The nanobody covers a patch of its target made up of a helix, with exposed hydrophobic side chains among charged ones, and the neighboring strands and loops, which carry several acidic residues. The target is a polymerase beta nucleotidyltransferase domain-containing protein from Brachyspira, possibly just one domain of it.

Target sequence: MLDEKIKEGIKNICSSYENIEHVILFGSRAMDREKYNSDIDLAVIGKFDLLFCERLKEELSELPTLLKFDVISYNDIENQELINDIKNHGKIIYKK

Starting nanobody: EVQLLESGGGLVQPGGSLRLSCAASGFTISDYSMSWVRQAPGKGPEWVSGISNRDGNIYYARSVKGRFTISRDNSKNTLYLQMNSLRAEDTAVYYCARYTKEGYGYYSKSLSYYRGQGTLVTVSS

Computed backbone of the complex, before any changes:
Amino acid sequence: MLDEKIKEGIKNICSSYENIEHVILFGSRAMDREKYNSDIDLAVIGKFDLLFCERLKEELSELPTLLKFDVISYNDIENQELINDIKNHGKIIYKK
Amino acid sequence: EVQLLESGGGLVQPGGSLRLSCAASGFTISDYSMSWVRQAPGKGPEWVSGISNRDGNIYYARSVKGRFTISRDNSKNTLYLQMNSLRAEDTAVYYCARYTKEGYGYYSKSLSYYRGQGTLVTVSS
Repeated sequence: MLDEKIKEGIKNICSSYENIEHVILFGSRAMDREKYNSDIDLAVIGKFDLLFCERLKEELSELPTLLKFDVISYNDIENQELINDIKNHGKIIYKK
Repeated sequence: EVQLLESGGGLVQPGGSLRLSCAASGFTISDYSMSWVRQAPGKGPEWVSGISNRDGNIYYARSVKGRFTISRDNSKNTLYLQMNSLRAEDTAVYYCARYTKEGYGYYSKSLSYYRGQGTLVTVSS
């Protein structure tokens, strides 16, 4: 799972954007199988283009952590296995 | 064949300006989302700015907002980055990136893109 300080940082950044509806943590951290250096995998739901996620990723990278963020647009996922992973194991960490 | 050719880099003093160009061939630049990505020596790639193919939305990294301006000229099939108020920390190889039209999939958690060979920008006294 995520350190509470990092989780709060994510929420604060996301709350500054009216076009973000939900942020879902997925991958190893959502399943409590992460290693100490595992990436922070976030799926973002809302009204934005693909480049918005690049901007958001850049902004999140400024949080005080050495961990790498992966930020993807949920509505632009075409791989069904990834969609199922997020649905089955994802944890909502921000809701507008 | 898809090709991206970056140019316009060079040596410039702090506070100076440069304009980078990316000549695209093999595709129509307005059909794709495009970005500038930079890589400083010994560091990983850093996304700088992007322009969306749909609404023309423009995004900037916080470190360059207010100093850099991305633009494109569809008649010349060319992407630009106007860089003003340059700082030493802007020193990097700058790459033009064209994103694929495919979304996330196939075990990928990031968008795929093509890039050129890059153009070196050095900001030093």

All structures and binding outcomes here are a model's predictions, computed rather than measured. Numbering is sequential along each chain, with no antibody scheme applied.

At the start, the binder's CDR2 hydrogen bonds to target D49, its framework residues W47 and R62 lie against the helix, and CDR3 reaches over to target I72 and D76. Every swap is made in the binder, and each variant is compared with the baseline, meaning the best design so far.

## Variant 1: S33Y and G50F

S33 in CDR1 rests against target L51, and G50 in CDR2 grazes the same leucine. With both made aromatic, the variant is predicted to bind far more weakly and is dropped. The model cannot place it reliably on the target. Crowding around L51 is a plausible cause, though either ring could be responsible.

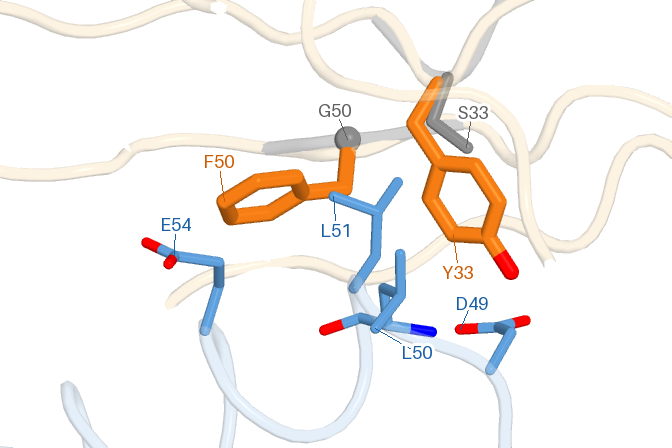
G50F and S33Y overlaid on the baseline pose, with old side chains in gray, new ones in orange, and target D49, L50, L51 and E54 in blue. Throughout, dashed lines are the polar contacts of just the one model drawn; the description keeps to bonds found in a majority of the models.

## Variant 2: I29L and L111A

I29 in CDR1 has no consistent target contact, while L111 in CDR3 leans on target L50. Predicted binding is about the same, so the baseline stays. L29 remains off the interface, and A111 only brushes target L50 and E54. Hydrogen bonds from binder N57 to target D49 and from the binder's Y104 backbone to target D76 disappear. The leucine at 111 apparently contributes little.

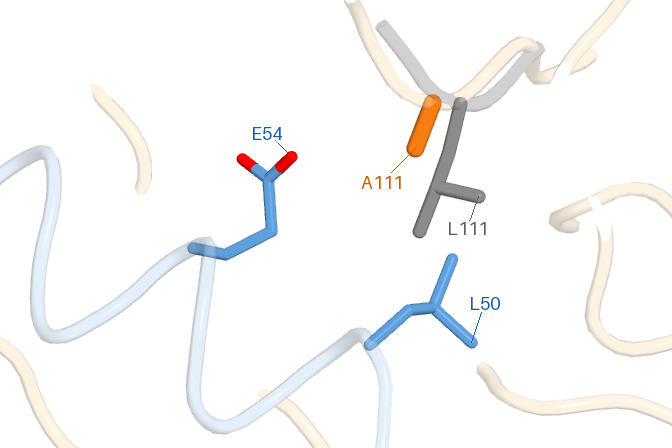
L111A beside target L50 and E54.

## Variant 3: S52R and Y104M

S52 in CDR2 hydrogen bonds to target D49. Y104 in CDR3 lies across target I72, S73, D76 and I77, hydrogen bonding to the backbones of S73 and D76. By the model, this pair is far less likely to bind, and no dependable pose emerges. Arginine might suit D49 in charge yet be too long for the space, and methionine gives up the ring, but the two effects cannot be separated.

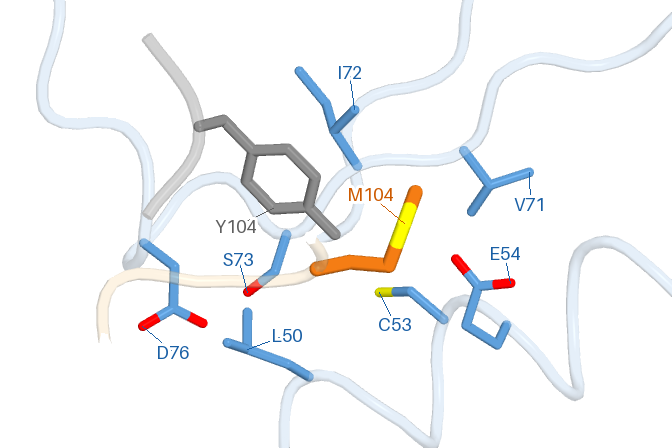
Y104M laid onto the baseline pose, near target I72, S73 and D76.

## Variant 4: M34L and G105S

Both residues are marginal: M34 in CDR1 skims target L51, and G105 in CDR3 skims target N79. The variant is about as likely to bind as the baseline, by the model, and is not kept. L34 still skims L51, S105 just reaches target L82, and binder Y104 loses its backbone hydrogen bond to target D76. Modest changes seem tolerated at these positions.

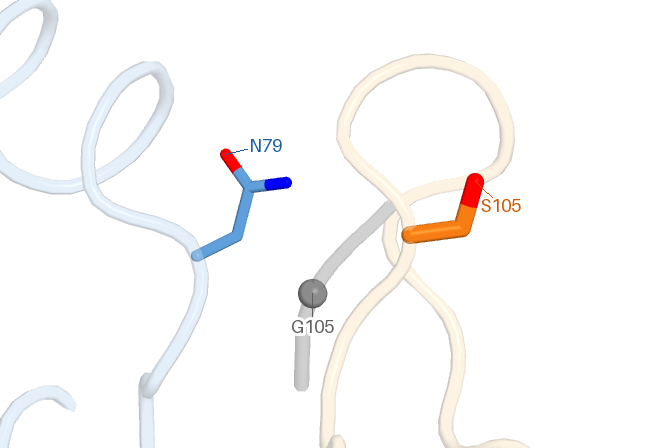
G105S next to target N79.

## Variant 5: N53D and S108F

N53 in CDR2 makes no lasting contact, and S108 in CDR3 lightly meets target L82. Predicted binding is essentially unchanged, and the baseline stands. Neither new side chain settles on the target, although binder R62 adds packing against target E62. The phenylalanine presumably finds no surface to bury itself against.

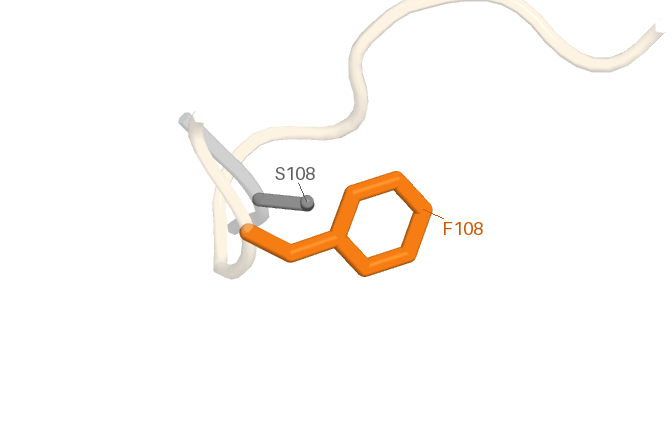
S108F, with no target residue near enough to draw.

## Variant 6: G50Y

This single swap puts tyrosine in place of the CDR2 glycine that grazes target L51. The result is predicted to bind far more weakly, with no trustworthy pose. Here the loss belongs to position 50 alone. Glycine's lack of a side chain probably leaves the room that L51 needs.

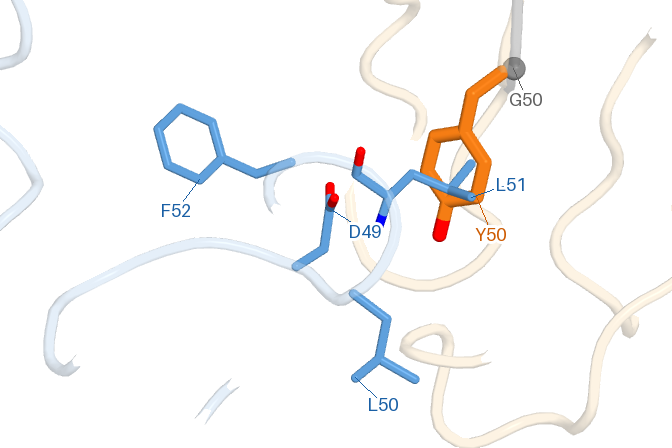
G50Y superimposed on the baseline pose, with target D49, L50, L51 and F52.

## Variant 7: Y104F

This removes the hydroxyl from binder Y104, which covers target I72, S73, D76 and I77 and hydrogen bonds to the S73 backbone. Modelled binding hardly moves, so tyrosine stays. F104 contacts target L50, I72, S73 and D76, losing the S73 bond while making backbone hydrogen bonds with D76 and E78. The hydroxyl looks dispensable, perhaps because the loop can adjust.

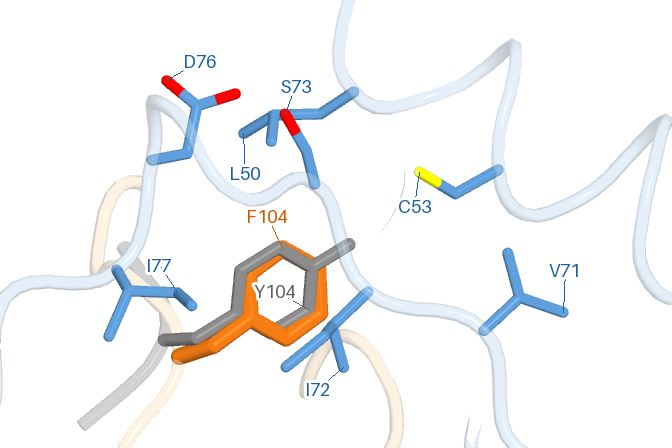
Y104F among target L50, I72, S73, D76 and I77.

## Variant 8: G50K

Binder G50, at the edge of target L51, now becomes a flexible, charged lysine. The model finds this variant much less likely to bind and gives it no reliable placement. Since lysine and tyrosine fare alike despite their different chemistry, size is the simplest explanation.

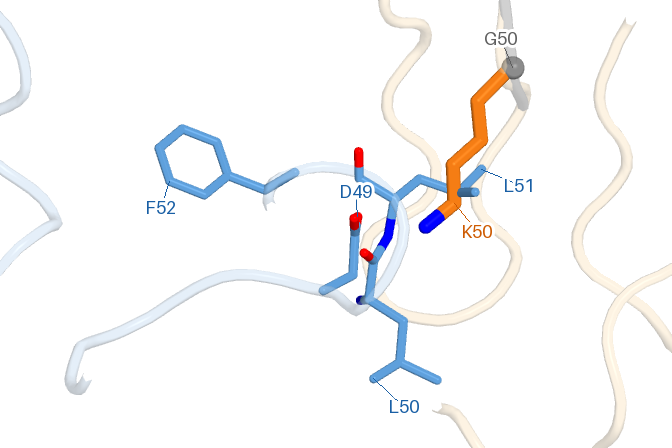
G50K overlaid on the baseline pose, facing target D49, L50, L51 and F52.

## Variant 9: S35L and G103K

S35 in CDR1 just reaches target L51, and G103 in CDR3 brushes target D76 and E78. Far weaker binding is predicted, and the pose becomes uncertain. Any attraction between lysine and those acids is apparently outweighed. Leucine may crowd L51, or CDR3 may need glycine's backbone freedom.

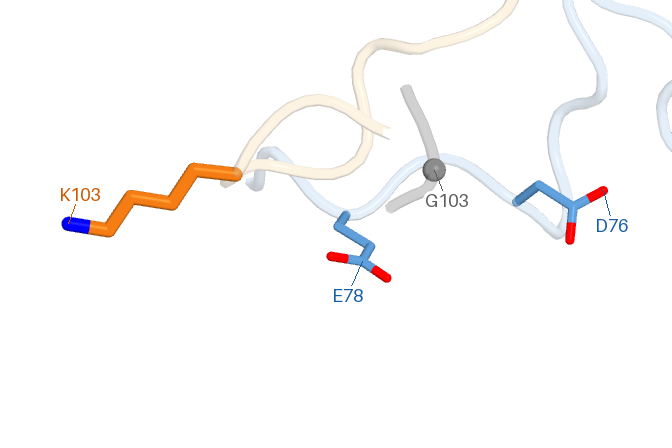
G103K placed on the baseline pose near target D76 and E78.

## Variant 10: S33A and S35Y

Both CDR1 serines face target L51, S33 closely and S35 loosely. The variant is far less likely to bind, by the model, and has no convincing pose. A large residue at 35 is a feature shared with variant 9, which suggests crowding, but neither variant tests that position alone.

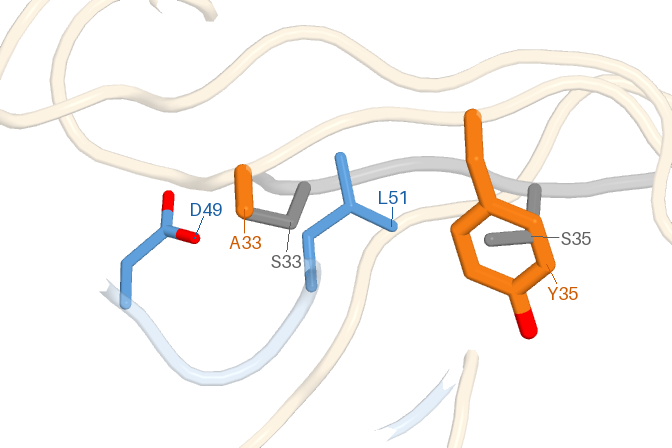
S33A and S35Y with target D49 and L51.

## Variant 11: G105S and L111Y

In CDR3, G105 skims target N79 and L111 rests on target L50. This variant is predicted to bind more tightly, and both swaps enter the baseline.

S105 holds no steady contact. Y111 nestles against target L50, C53, I72 and D76, hydrogen bonding to D76 and the S73 backbone. Binder Y99 gains a hydrogen bond to target E54, binder Y104 leaves target S73 and picks up L82, and binder N57 loses its bond to target D49. Tyrosine plausibly suits this hydrophobic patch with a polar rim, though neither swap is tested alone.

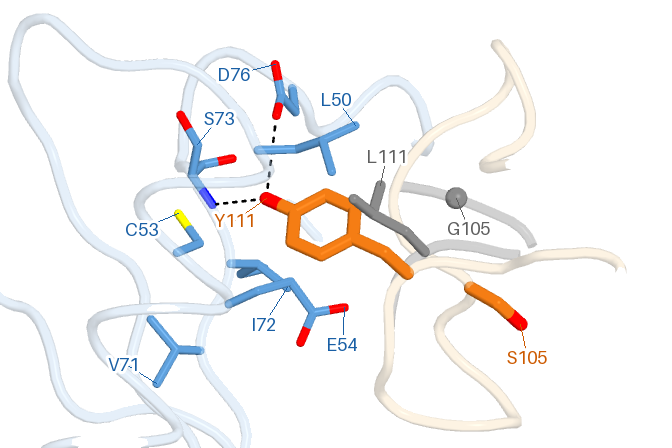
L111Y and G105S, with target L50, C53, I72, S73 and D76.

## Variant 12: G50Y and K109T

Binder G50 borders target L51, and K109 in CDR3 forms a salt bridge with target D41. Against the new baseline, the pair is predicted to bind much more weakly. No reliable pose remains. G50Y was enough for such a loss in variant 6, so this says little about the salt bridge.

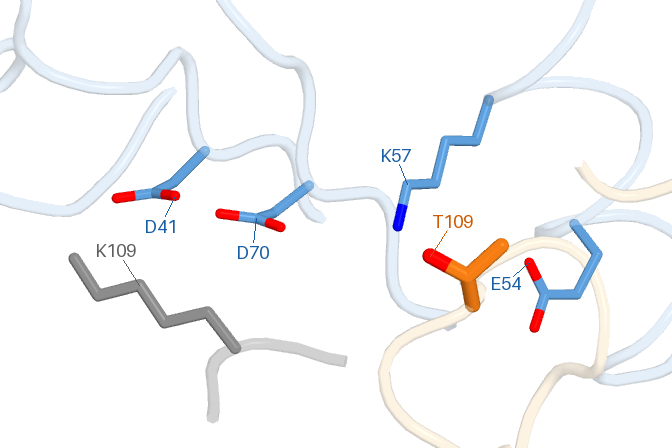
K109T laid onto the baseline pose, with target D41, E54, K57 and D70.

## Variant 13: Y99W and Y111N

Y99 in CDR3 contacts target L50, L51 and E54 and hydrogen bonds to E54, while binder Y111 spans the patch from target L50 to D76. Replacing both leaves the design far less likely to bind, by the model, which cannot settle on a pose. Tryptophan may be too bulky and asparagine too short, and either could account for the loss.

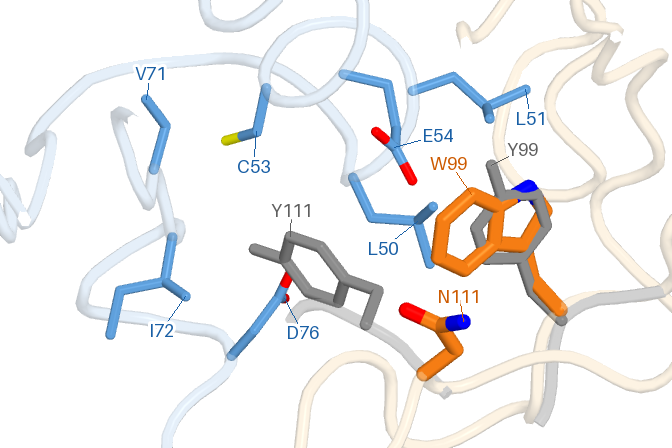
Y99W and Y111N on the baseline pose, around target L50, L51, E54, I72 and D76.

## Variant 14: S33D

The CDR1 serine lying against target L51 becomes aspartate. The variant is predicted to bind about as tightly as the baseline, and serine is retained. D33 touches both L50 and L51 on the target. A small increase in size seems acceptable here, but a carboxylate has little to gain from leucines.

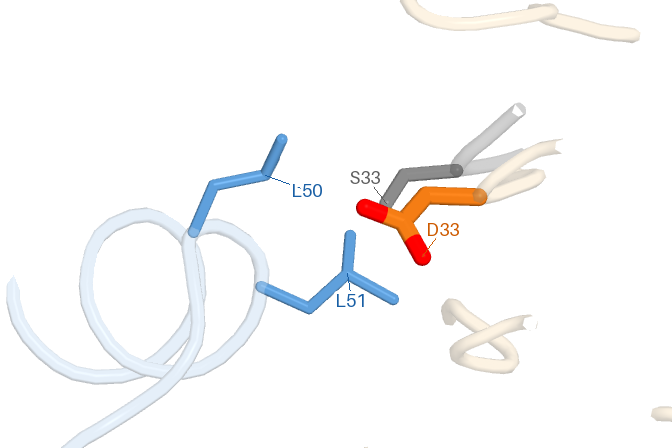
S33D against target L50 and L51.

## Variant 15: N53E and Y107E

Neither N53 in CDR2 nor Y107 in CDR3 holds a steady target contact. With glutamate at both, the design is more likely to bind, by the model, and becomes the baseline. The new residues make no steady contact either, so contacts do not explain the gain. Altered loop preferences or longer-range electrostatics are possible, and the credit stays with the pair.

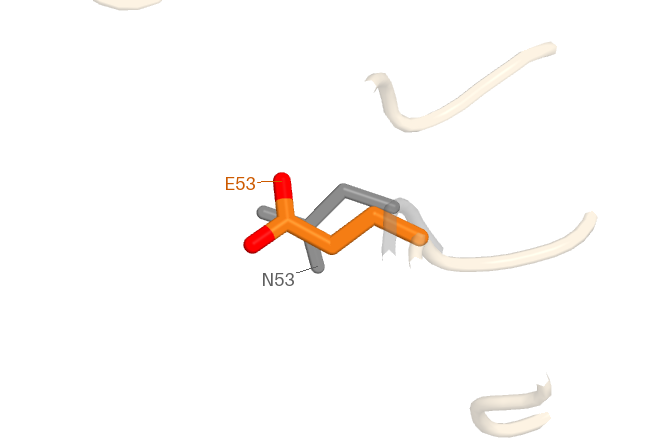
N53E, with no target residue close enough to show.

## Variant 16: S35K and Y59F

S35 in CDR1 grazes target L51. Y59 in CDR2 hydrogen bonds to target D49 and also lies against L51, F52 and R55. The variant is predicted to bind far more weakly, without a dependable pose. This is again a larger residue at 35, but losing the hydroxyl at 59 could also matter.

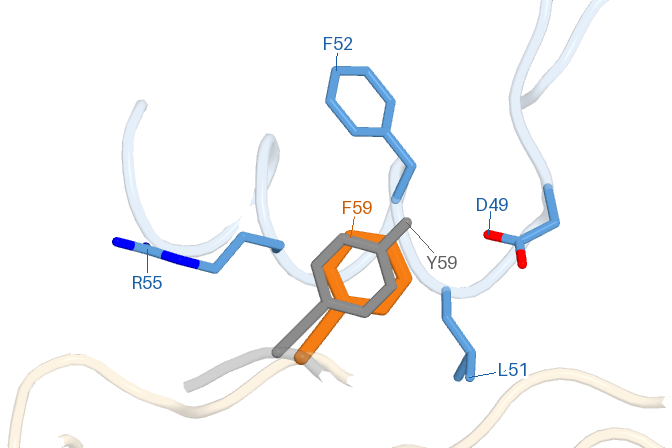
Y59F beside target D49, L51, F52 and R55.

## Variant 17: Y104P

In the current baseline, the packing of binder Y104 is limited to target I72. With proline there, the design is predicted to bind more tightly, and the swap is kept. P104 sits against target I72, D76 and I77, and binder Y106 gains contact with target E81 and D85. Binder K109 reaches target F26 while giving up its salt bridge to D41. Proline's restricted backbone may hold CDR3 in a shape that fits this surface better.

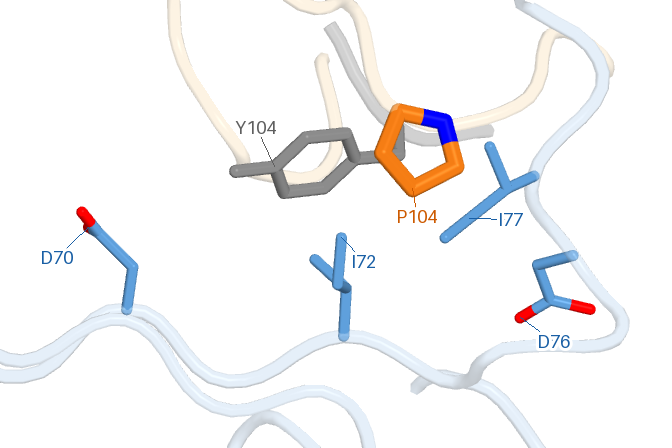
Y104P with target D70, I72, D76 and I77.

## The resulting design

The best design overall is variant 17, which carries N53E, Y104P, G105S, Y107E and L111Y. It is predicted to bind far more tightly than the start, with a confidently modelled interface.

Final sequence: EVQLLESGGGLVQPGGSLRLSCAASGFTISDYSMSWVRQAPGKGPEWVSGISERDGNIYYARSVKGRFTISRDNSKNTLYLQMNSLRAEDTAVYYCARYTKEGPSYESKSYSYYRGQGTLVTVSS

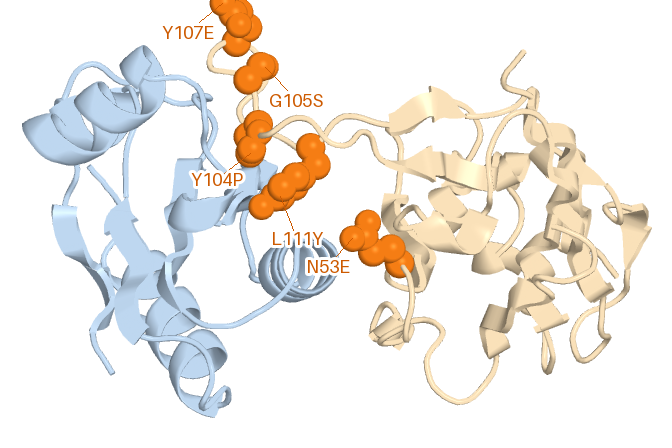
The final complex, with the target in pale blue, the binder in pale orange and the changed side chains as orange spheres.

## What this target wants

Along the target helix, the predictions favor a binder that leaves room for L51, with glycine at binder position 50 and small residues at 33 and 35. Polar side chains at binder S52, N57 and Y59 hydrogen bond to target D49. The binder's aromatic W47 covers target E54, R55 and E58, and its positive R62 pairs with target E59 and E62.

In CDR3, the favored design has tyrosines at 99 and 111, which pack around target L50 while hydrogen bonding to nearby acids. Proline is preferred at 104 in that setting, with binder Y106 lying on target E81, L82 and D85. Glutamates at binder 53 and 107 are favored together, for reasons the contacts leave open.

The clearest thing to avoid is a large side chain at binder position 50. The predictions also argue against enlarging 35, combining S52R with Y104M, or replacing Y99 and Y111 together, although those warnings rest on paired swaps.